Binding an anti-sigma factor antagonist with a nanobody

The target is an anti-sigma factor antagonist from an unclassified Limnothrix: MVPMMYSPHVLELQGRCDTHSSADLRQQFEQLAQEVSATDTSAPVWLLDLSQVSSIDSSGLSAFIAGFKLARQQGGALLFCAPSDPVRMVFEIAQLDRVFPIYESQAAALAAWEQQTLEPTFNPLAA

The starting binder is a nanobody: DVQLQASGGGSVQAGGSLRLSCVASQNITDNNVMGWYRQVPGSQRERVALIWGDRINYAGSVEGRFTISRDNAKNSIYLQMNNLKPEDSAVYYCRAAFDTSYWGQGTQVTVSS

Co-folded model of the target and the binder:
């Protein structure tokens, strides 16, 4: 039997990630976690595509942290890709740029996860 | 379109103090990351201090000597620089992350020994 590569669940966010959108995002993470438990899926991979996100506030950041922790609780990961400069600054001041696995694109994130060779805290595209 | 106006640079003897100010053209200081960077000729700009809500982050070389603060009513951030050293001499830039990154014009700080 060929091991199935996990198909990550991709969330494509848009606009400002604030109190309202972060509540919706938290609900999406909770729903994904329920699906993992219901299907007995091991090591889920969730991917936030930030390419269309113009900014985030503290509520948005808290939702990202909550999703990151929730995915790890399931034995999996939450990956991030394509953050704009404003979003990168938020990650930097919160010291999450060393913690969050951040990639240039969806393709780069998926390739890195399949190989499991890239350290999530060192984004090779950050330089 | 956001404009940032930095001021407060100048010359001072080592051990002295300066206060930099950065005024934003819009009410963005409450909910957005803002901060100070500095650049010595021939080097990249380096982060000095960032502020976002209750969060503050300092470069290790300035921690304990510099204080970033914010006045939302004046759309401003400040950098209080105490116990200045010659290695603090640089052009200082303010930066704001709103819908993209905005940079102020530089203000020169020169610390003589």
């Amino acid at each position: 039997m060929v091991p199935m590569m996990y198909s990550p669940h991709v969330l494509e966010l848009q606009g400002r990630c604030d109190t309202h959108s972060s509540a919706d995002l938290r609900q999406q993470f909770e729903q994904l976690a329920q699906e993992v438990s219901a299907t007995d899926t091991s090591a889920p991979v969730w991917l936030l595509d930030l390419s269309q996100v113009s900014s985030i506030d503290s509520s948005g950041l808290s939702a990202f942290i909550a999703g990151f922790k929730l995915a790890r609780q399931q034995g999996g990961a939450l990956l991030f890709c394509a953050p704009s400069d404003p979003v990168r600054m938020v990650f930097e001041i919160a010291q999450l740029d060393r913690v969050f696995p951040i990639y240039e694109s969806q393709a780069a994130a998926l390739a890195a996860w399949e190989q499991q060779t890239l350290e999530p805290t060192f984004n090779p595209l950050a330089a | 379109d956001v404009q940032l106006q930095a001021s407060g640079g100048g010359s001072v003897q080592a051990g002295g103090s300066l206060r930099l100010s950065c005024v934003a053209s819009q009410n963005i200081t409450d909910n957005n990351v803002m901060g100070w960077y500095r650049q010595v000729p021939g080097s990249q700009r380096e982060r000095v201090a960032l502020i976002w809500g209750d969060r503050i982050n300092y470069a290790g070389s300035v921690e304990g000597r510099f204080t970033i603060s914010r006045d939302n009513a004046k759309n401003s951030i400040y950098l209080q620089m105490n116990n200045l050293k010659p290695e603090d001499s640089a052009v200082y830039y303010c930066r704001a992350a709103f819908d993209t990154s905005y940079w102020g014009q530089g203000t020169q700080v020169t610390v003589s020994s």

The site centres on a hydrophobic, helical patch formed by target P86, M89, V90, I93 and A94, with E92, D57, S58 and L61 alongside. The nanobody meets it with its three binding loops, CDR1 to CDR3, and a salt bridge from framework R47 to target E92. Numbering is sequential along each chain and follows no antibody scheme. All structures and binding effects here come from computation, not measurement. Each trial alters the working design, the best found up to that point.

The first trial is R95P, in CDR3. In this variant, the bond with the target is predicted to be far weaker than in the starting design. Binder R95 rests against target M89, while the proline variant cannot be placed reliably on the target. Proline removes the long side chain and constrains the backbone, and either effect could be responsible. R95 stays.

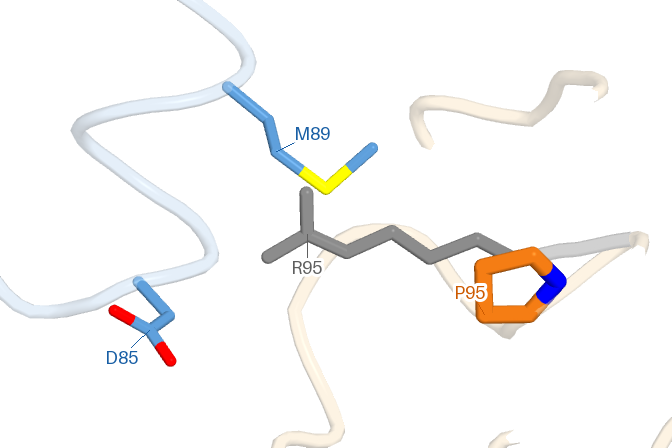
R95P laid onto the earlier design's pose, with the old side chain gray, the new one orange, and target D85 and M89 blue. Dashes in these pictures mark polar contacts in a single prediction; the description keeps to bonds found in a majority of the models.

The next variant, A97I, is predicted to associate far less readily than the working design. In CDR3, the small alanine lies against target P86 and M89, and with isoleucine no dependable binding arrangement emerges. There is probably too little room for a branched side chain, and A97 is kept.

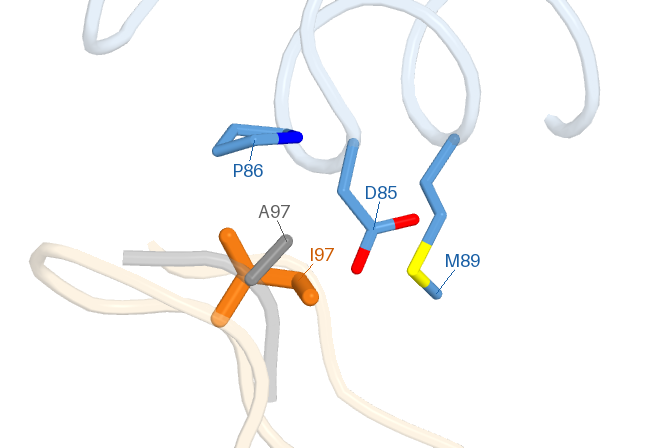
A97I beside target D85, P86 and M89.

If the binder undergoes F98Q, its complex is expected to form about as readily as before. This CDR3 phenylalanine only grazes target S54, S55 and P86, and glutamine likewise just brushes S54 and P86. Such marginal contact may explain why an aromatic ring and a polar amide fare alike. The substitution is not adopted.

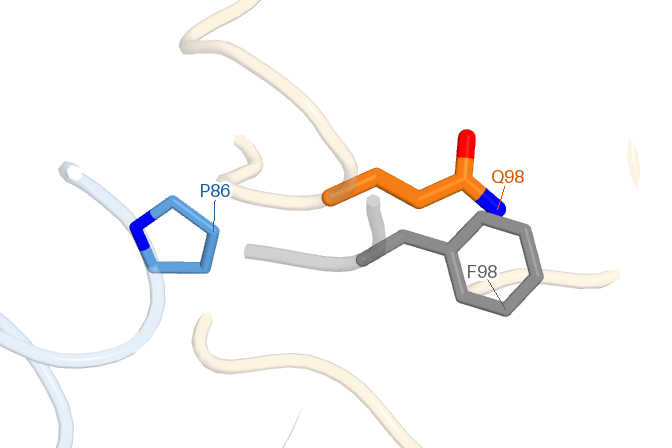
F98Q beside target P86.

The next trial combines L50M and W52L in CDR2, and the predicted bond is stronger than in the working design. Methionine keeps the leucine's contacts with target E92 and I93 and also reaches M89. At position 52, tryptophan covers target D57, S58, L61, V90 and I93, whereas leucine meets only I93. Elsewhere, binder N32 gains a hydrogen bond to target R16, and binder R47 loses its salt bridge. These mixed changes do not clearly explain the gain, and this trial alone cannot assign it to either substitution. Both enter the working design.

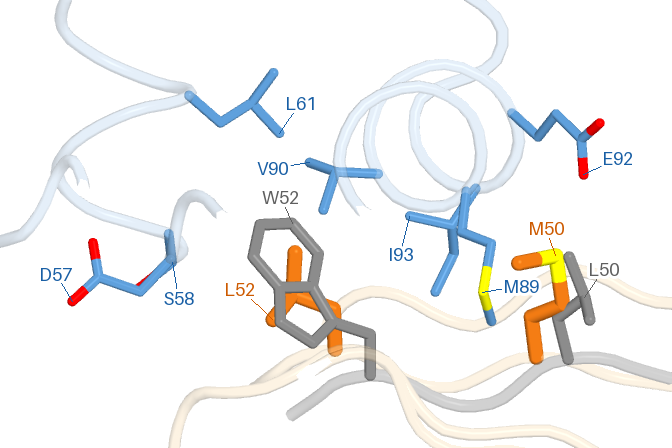
L50M and W52L with target D57, S58, L61, M89, V90, E92 and I93.

The M50L variant, which restores the original leucine, is predicted to associate about as readily as the working design. Position 50 keeps target E92 and I93 but gives up M89, and binder V33 loses contact with target I93. Methionine thus seems dispensable in this setting, which points to W52L as the main source of the preceding gain. With no advantage to switching, M50 stays.

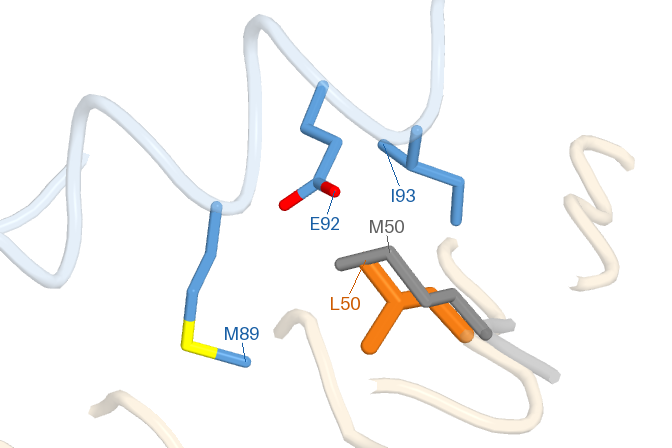
M50L beside target M89, E92 and I93.

If the binder undergoes M50L together with T100E in CDR3, the complex is expected to form less readily. Position 50 now touches only target I93, while position 100 skims target P86 with either side chain. Binder N57 gains a hydrogen bond to the backbone of target E92, and binder N32 loses its bond to target R16. Since M50L alone makes little difference, T100E is the likelier cause, perhaps because it brings negative charge near target D85. Neither is kept.

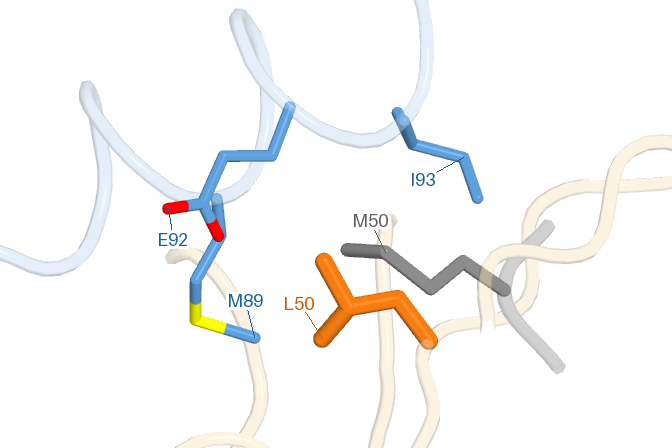
The M50L substitution of this pair, with target M89, E92 and I93.

In the variant carrying R95N and F98Y, the computed bond is far weaker than in the working design. Before the change, binder R95 contacts target M89, and binder F98, now more engaged, leans on target R16 and makes a backbone hydrogen bond to target S55. Afterwards the complex is too uncertain to interpret. Losing R95 is a plausible cause, given R95P, but F98Y cannot be cleared. Both are discarded.

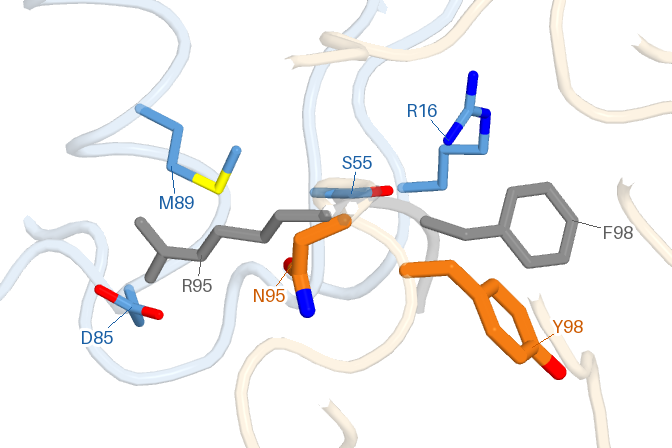
R95N and F98Y laid onto the earlier design's pose, with target R16, S55, D85 and M89.

Another CDR3 pair, F98R and D99F, gives a variant predicted to associate far less readily. Its position on the target is unresolved, so only the old contacts offer clues. Arginine at 98 would put a positive charge beside target R16, and phenylalanine replaces an aspartate that hardly reaches target S54 and S55. Charge repulsion or a reshaped loop could be at work. The working design is unchanged.

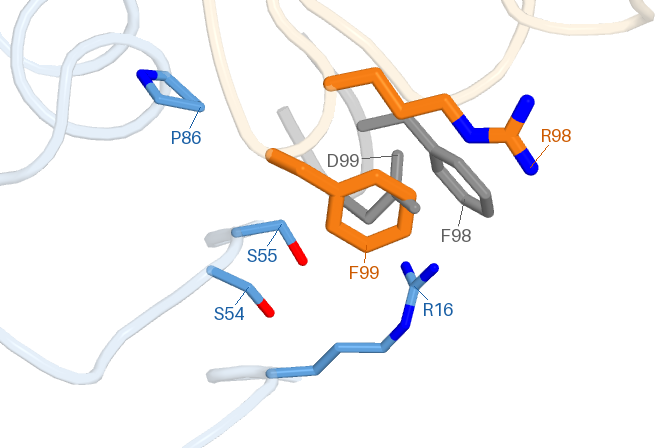
F98R and D99F with target R16, S54, S55 and P86.

If the binder undergoes M50R, its complex is expected to form far less readily. Methionine lies against target M89, E92 and I93, and the arginine variant finds no convincing fit. Although E92 might look like a salt bridge partner, its neighbours are hydrophobic, and burying a bulky charged group among them is probably costly. M50 is retained.

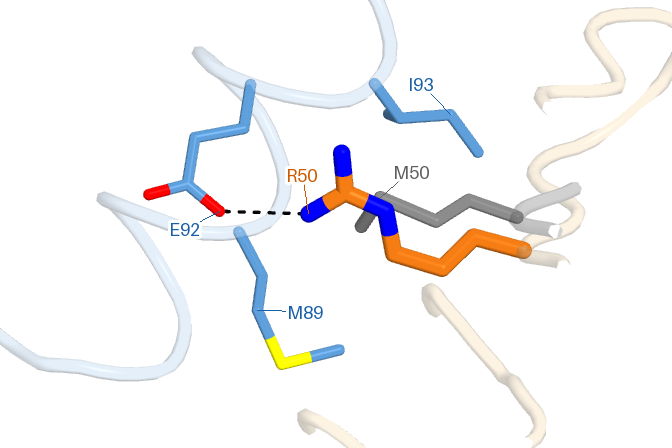
M50R beside target M89, E92 and I93.

In the N57W variant, altered in CDR2, the modelled bond is weaker than in the working design. Tryptophan contacts target I93 just as asparagine does, so its extra bulk finds no new partner. Binder R47 regains its salt bridge with target E92, while binder M50 loses contact with that residue. The large ring may disturb nearby packing, and it is not kept.

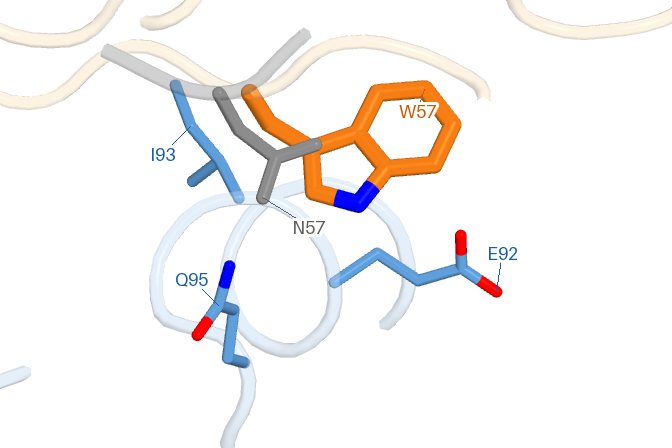
N57W beside target E92, I93 and Q95.

At the same position, the N57L variant is predicted to associate more readily than the working design. Leucine keeps the contact with target I93 and extends to target Q95. The gain comes even though binder N32 loses its hydrogen bond to target R16 and binder V33 no longer meets target I93. A medium-sized nonpolar side chain seems to fit here better than a small amide or a large ring. L57 joins the working design.

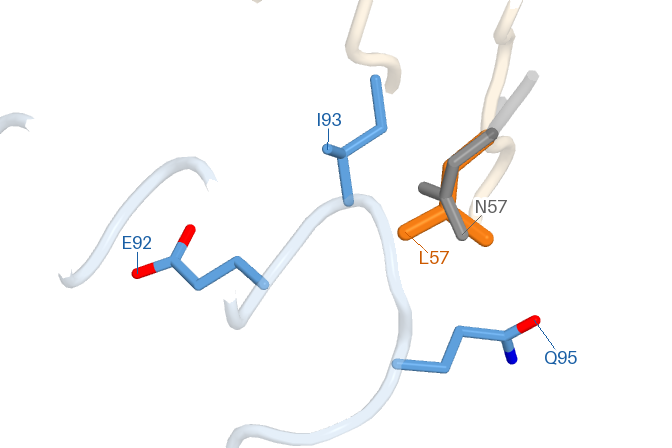
N57L beside target E92, I93 and Q95.

If the binder then undergoes L57T, the complex is expected to form less readily. Threonine still touches target I93, but replaces the packing against target Q95 with a hydrogen bond. Such a bond competes with water and may be worth less than leucine's nonpolar contact. L57 stays.

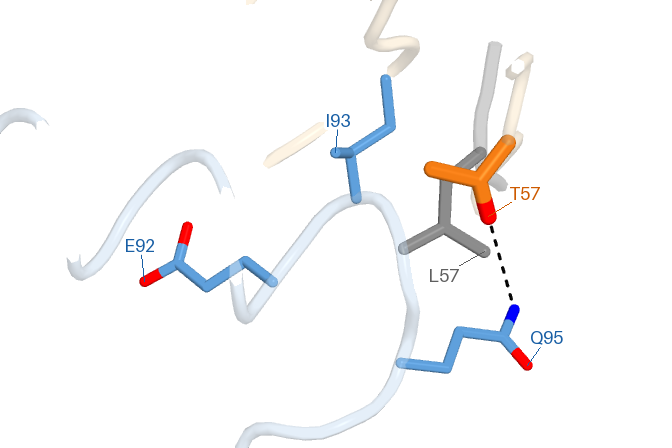
L57T beside target E92, I93 and Q95.

In the L52W variant, which restores the starting tryptophan, the predicted bond is far stronger than in the working design. Where leucine meets only target I93, the broad ring spans target D57, S58, L61, V90 and I93. Binder N31 also settles against target D57 and binder R55 against target A94, though binder Y37 loses a hydrogen bond to target E92. Wider coverage is a plausible reason, yet it cannot be the whole story, since removing this tryptophan appeared helpful earlier. Position 57 has since become leucine, so the preference at 52 may depend on its neighbours. W52 is carried forward.

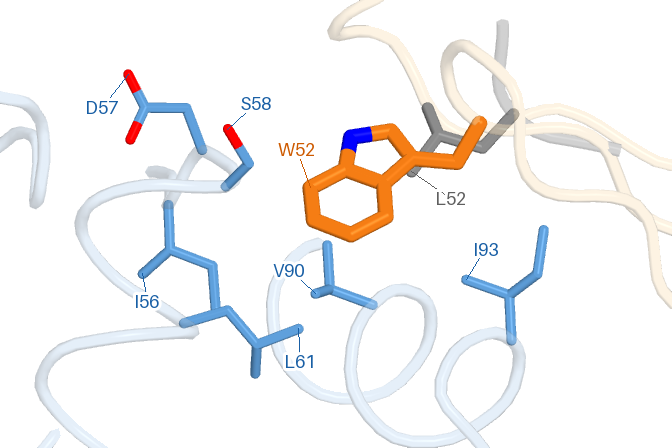
L52W with target I56, D57, S58, L61, V90 and I93.

In this new background, the M50L variant is predicted to associate less readily than the working design. Methionine touches target M89, E92 and I93, and leucine retains only I93. The same substitution was neutral alongside binder L52 and N57, so methionine's flexible reach seems to matter more with W52 and L57 present. M50 remains.

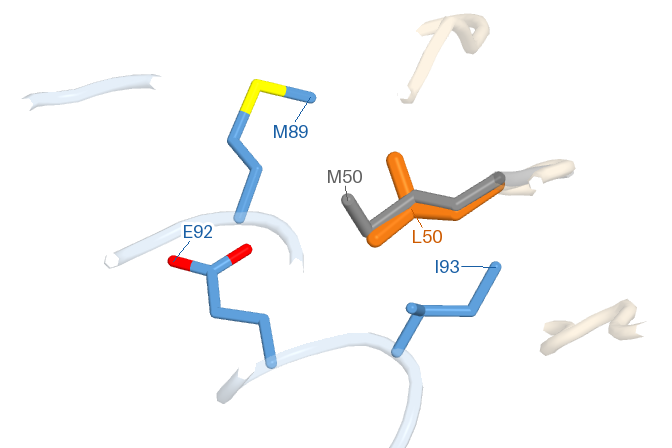
M50L with target M89, E92 and I93.

If the binder undergoes S101Y in CDR3, its complex is expected to form less readily. Serine sits against target D85 and hydrogen bonds to it. Tyrosine contacts target D85 and M89, with a backbone hydrogen bond to D85. Binder T100 also gains a hydrogen bond to target D85, binder V33 regains target I93, and the salt bridge from binder R95 moves from target D85 to E92. The added contacts apparently fail to repay this rearrangement of the polar network, and S101 is kept.

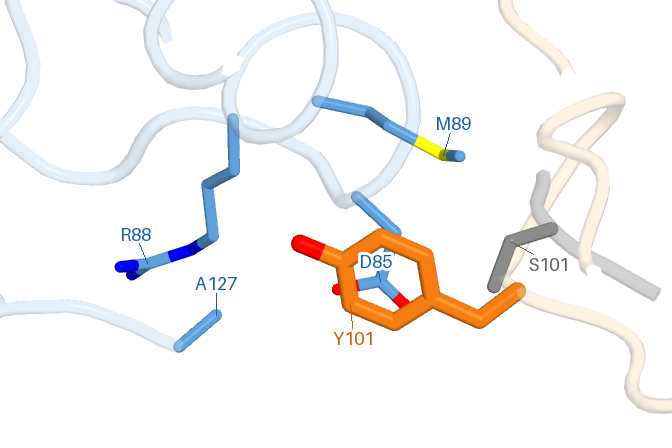
S101Y with target D85, R88, M89 and A127.

In the R55T variant, altered in CDR2, the computed bond is far weaker than in the working design. Arginine lies along target I93 and A94, while the shorter threonine reaches only I93. Side-chain length probably matters, although this modest loss of contact does not fully explain so large a drop. R55 stays.

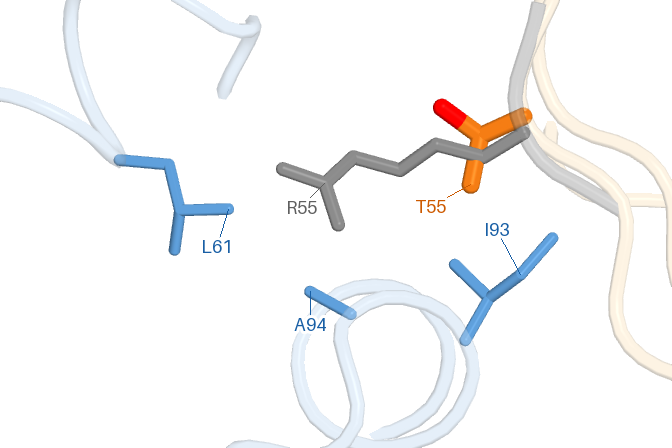
R55T beside target L61, I93 and A94.

The best design overall differs from the start by L50M and N57L, with position 52 back at tryptophan. It is predicted to bind far better than the starting nanobody, and its interface is modelled with confidence.

Its sequence is: DVQLQASGGGSVQAGGSLRLSCVASQNITDNNVMGWYRQVPGSQRERVAMIWGDRILYAGSVEGRFTISRDNAKNSIYLQMNNLKPEDSAVYYCRAAFDTSYWGQGTQVTVSS

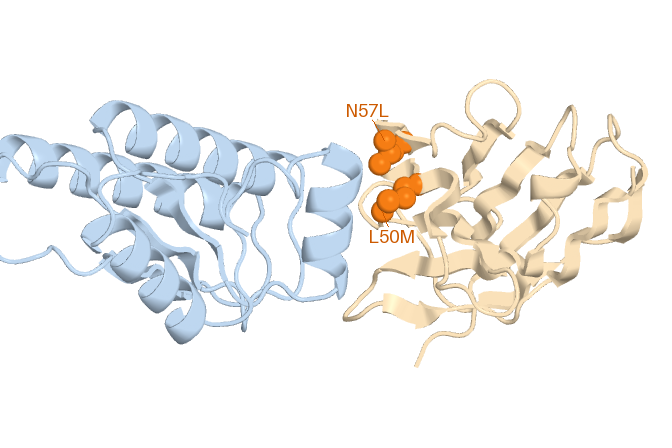
The final complex, with the target pale blue, the binder pale orange, and the side chains changed by L50M and N57L as orange spheres.

The predictions favor a binder that covers the hydrophobic patch around target M89, V90 and I93, chiefly with CDR2 and with support from binder V33. The preferred combination is a flexible nonpolar methionine at 50, a broad aromatic tryptophan at 52, a long arginine at 55 reaching target A94, and a medium-sized leucine at 57 against target I93 and Q95. These are best judged together, since the preferences at 50 and 52 shift with their surroundings. In CDR3, the predictions favor a small alanine at 97 against target P86 and M89, with arginine at 95 and a small polar serine at 101 engaging target D85. Binder N31 adds a hydrogen bond to the backbone of target I56, and binder R47 pairs with target E92.

The predictions argue against arginine at binder position 50, threonine at 55, tryptophan or a small polar residue at 57, replacement of R95, added bulk at 97 or 101, the F98R and D99F pair, and probably glutamate at 100. On this surface, an extra hydrogen bond or salt bridge does not by itself improve predicted binding, and side chains that fit the space tend to fare best.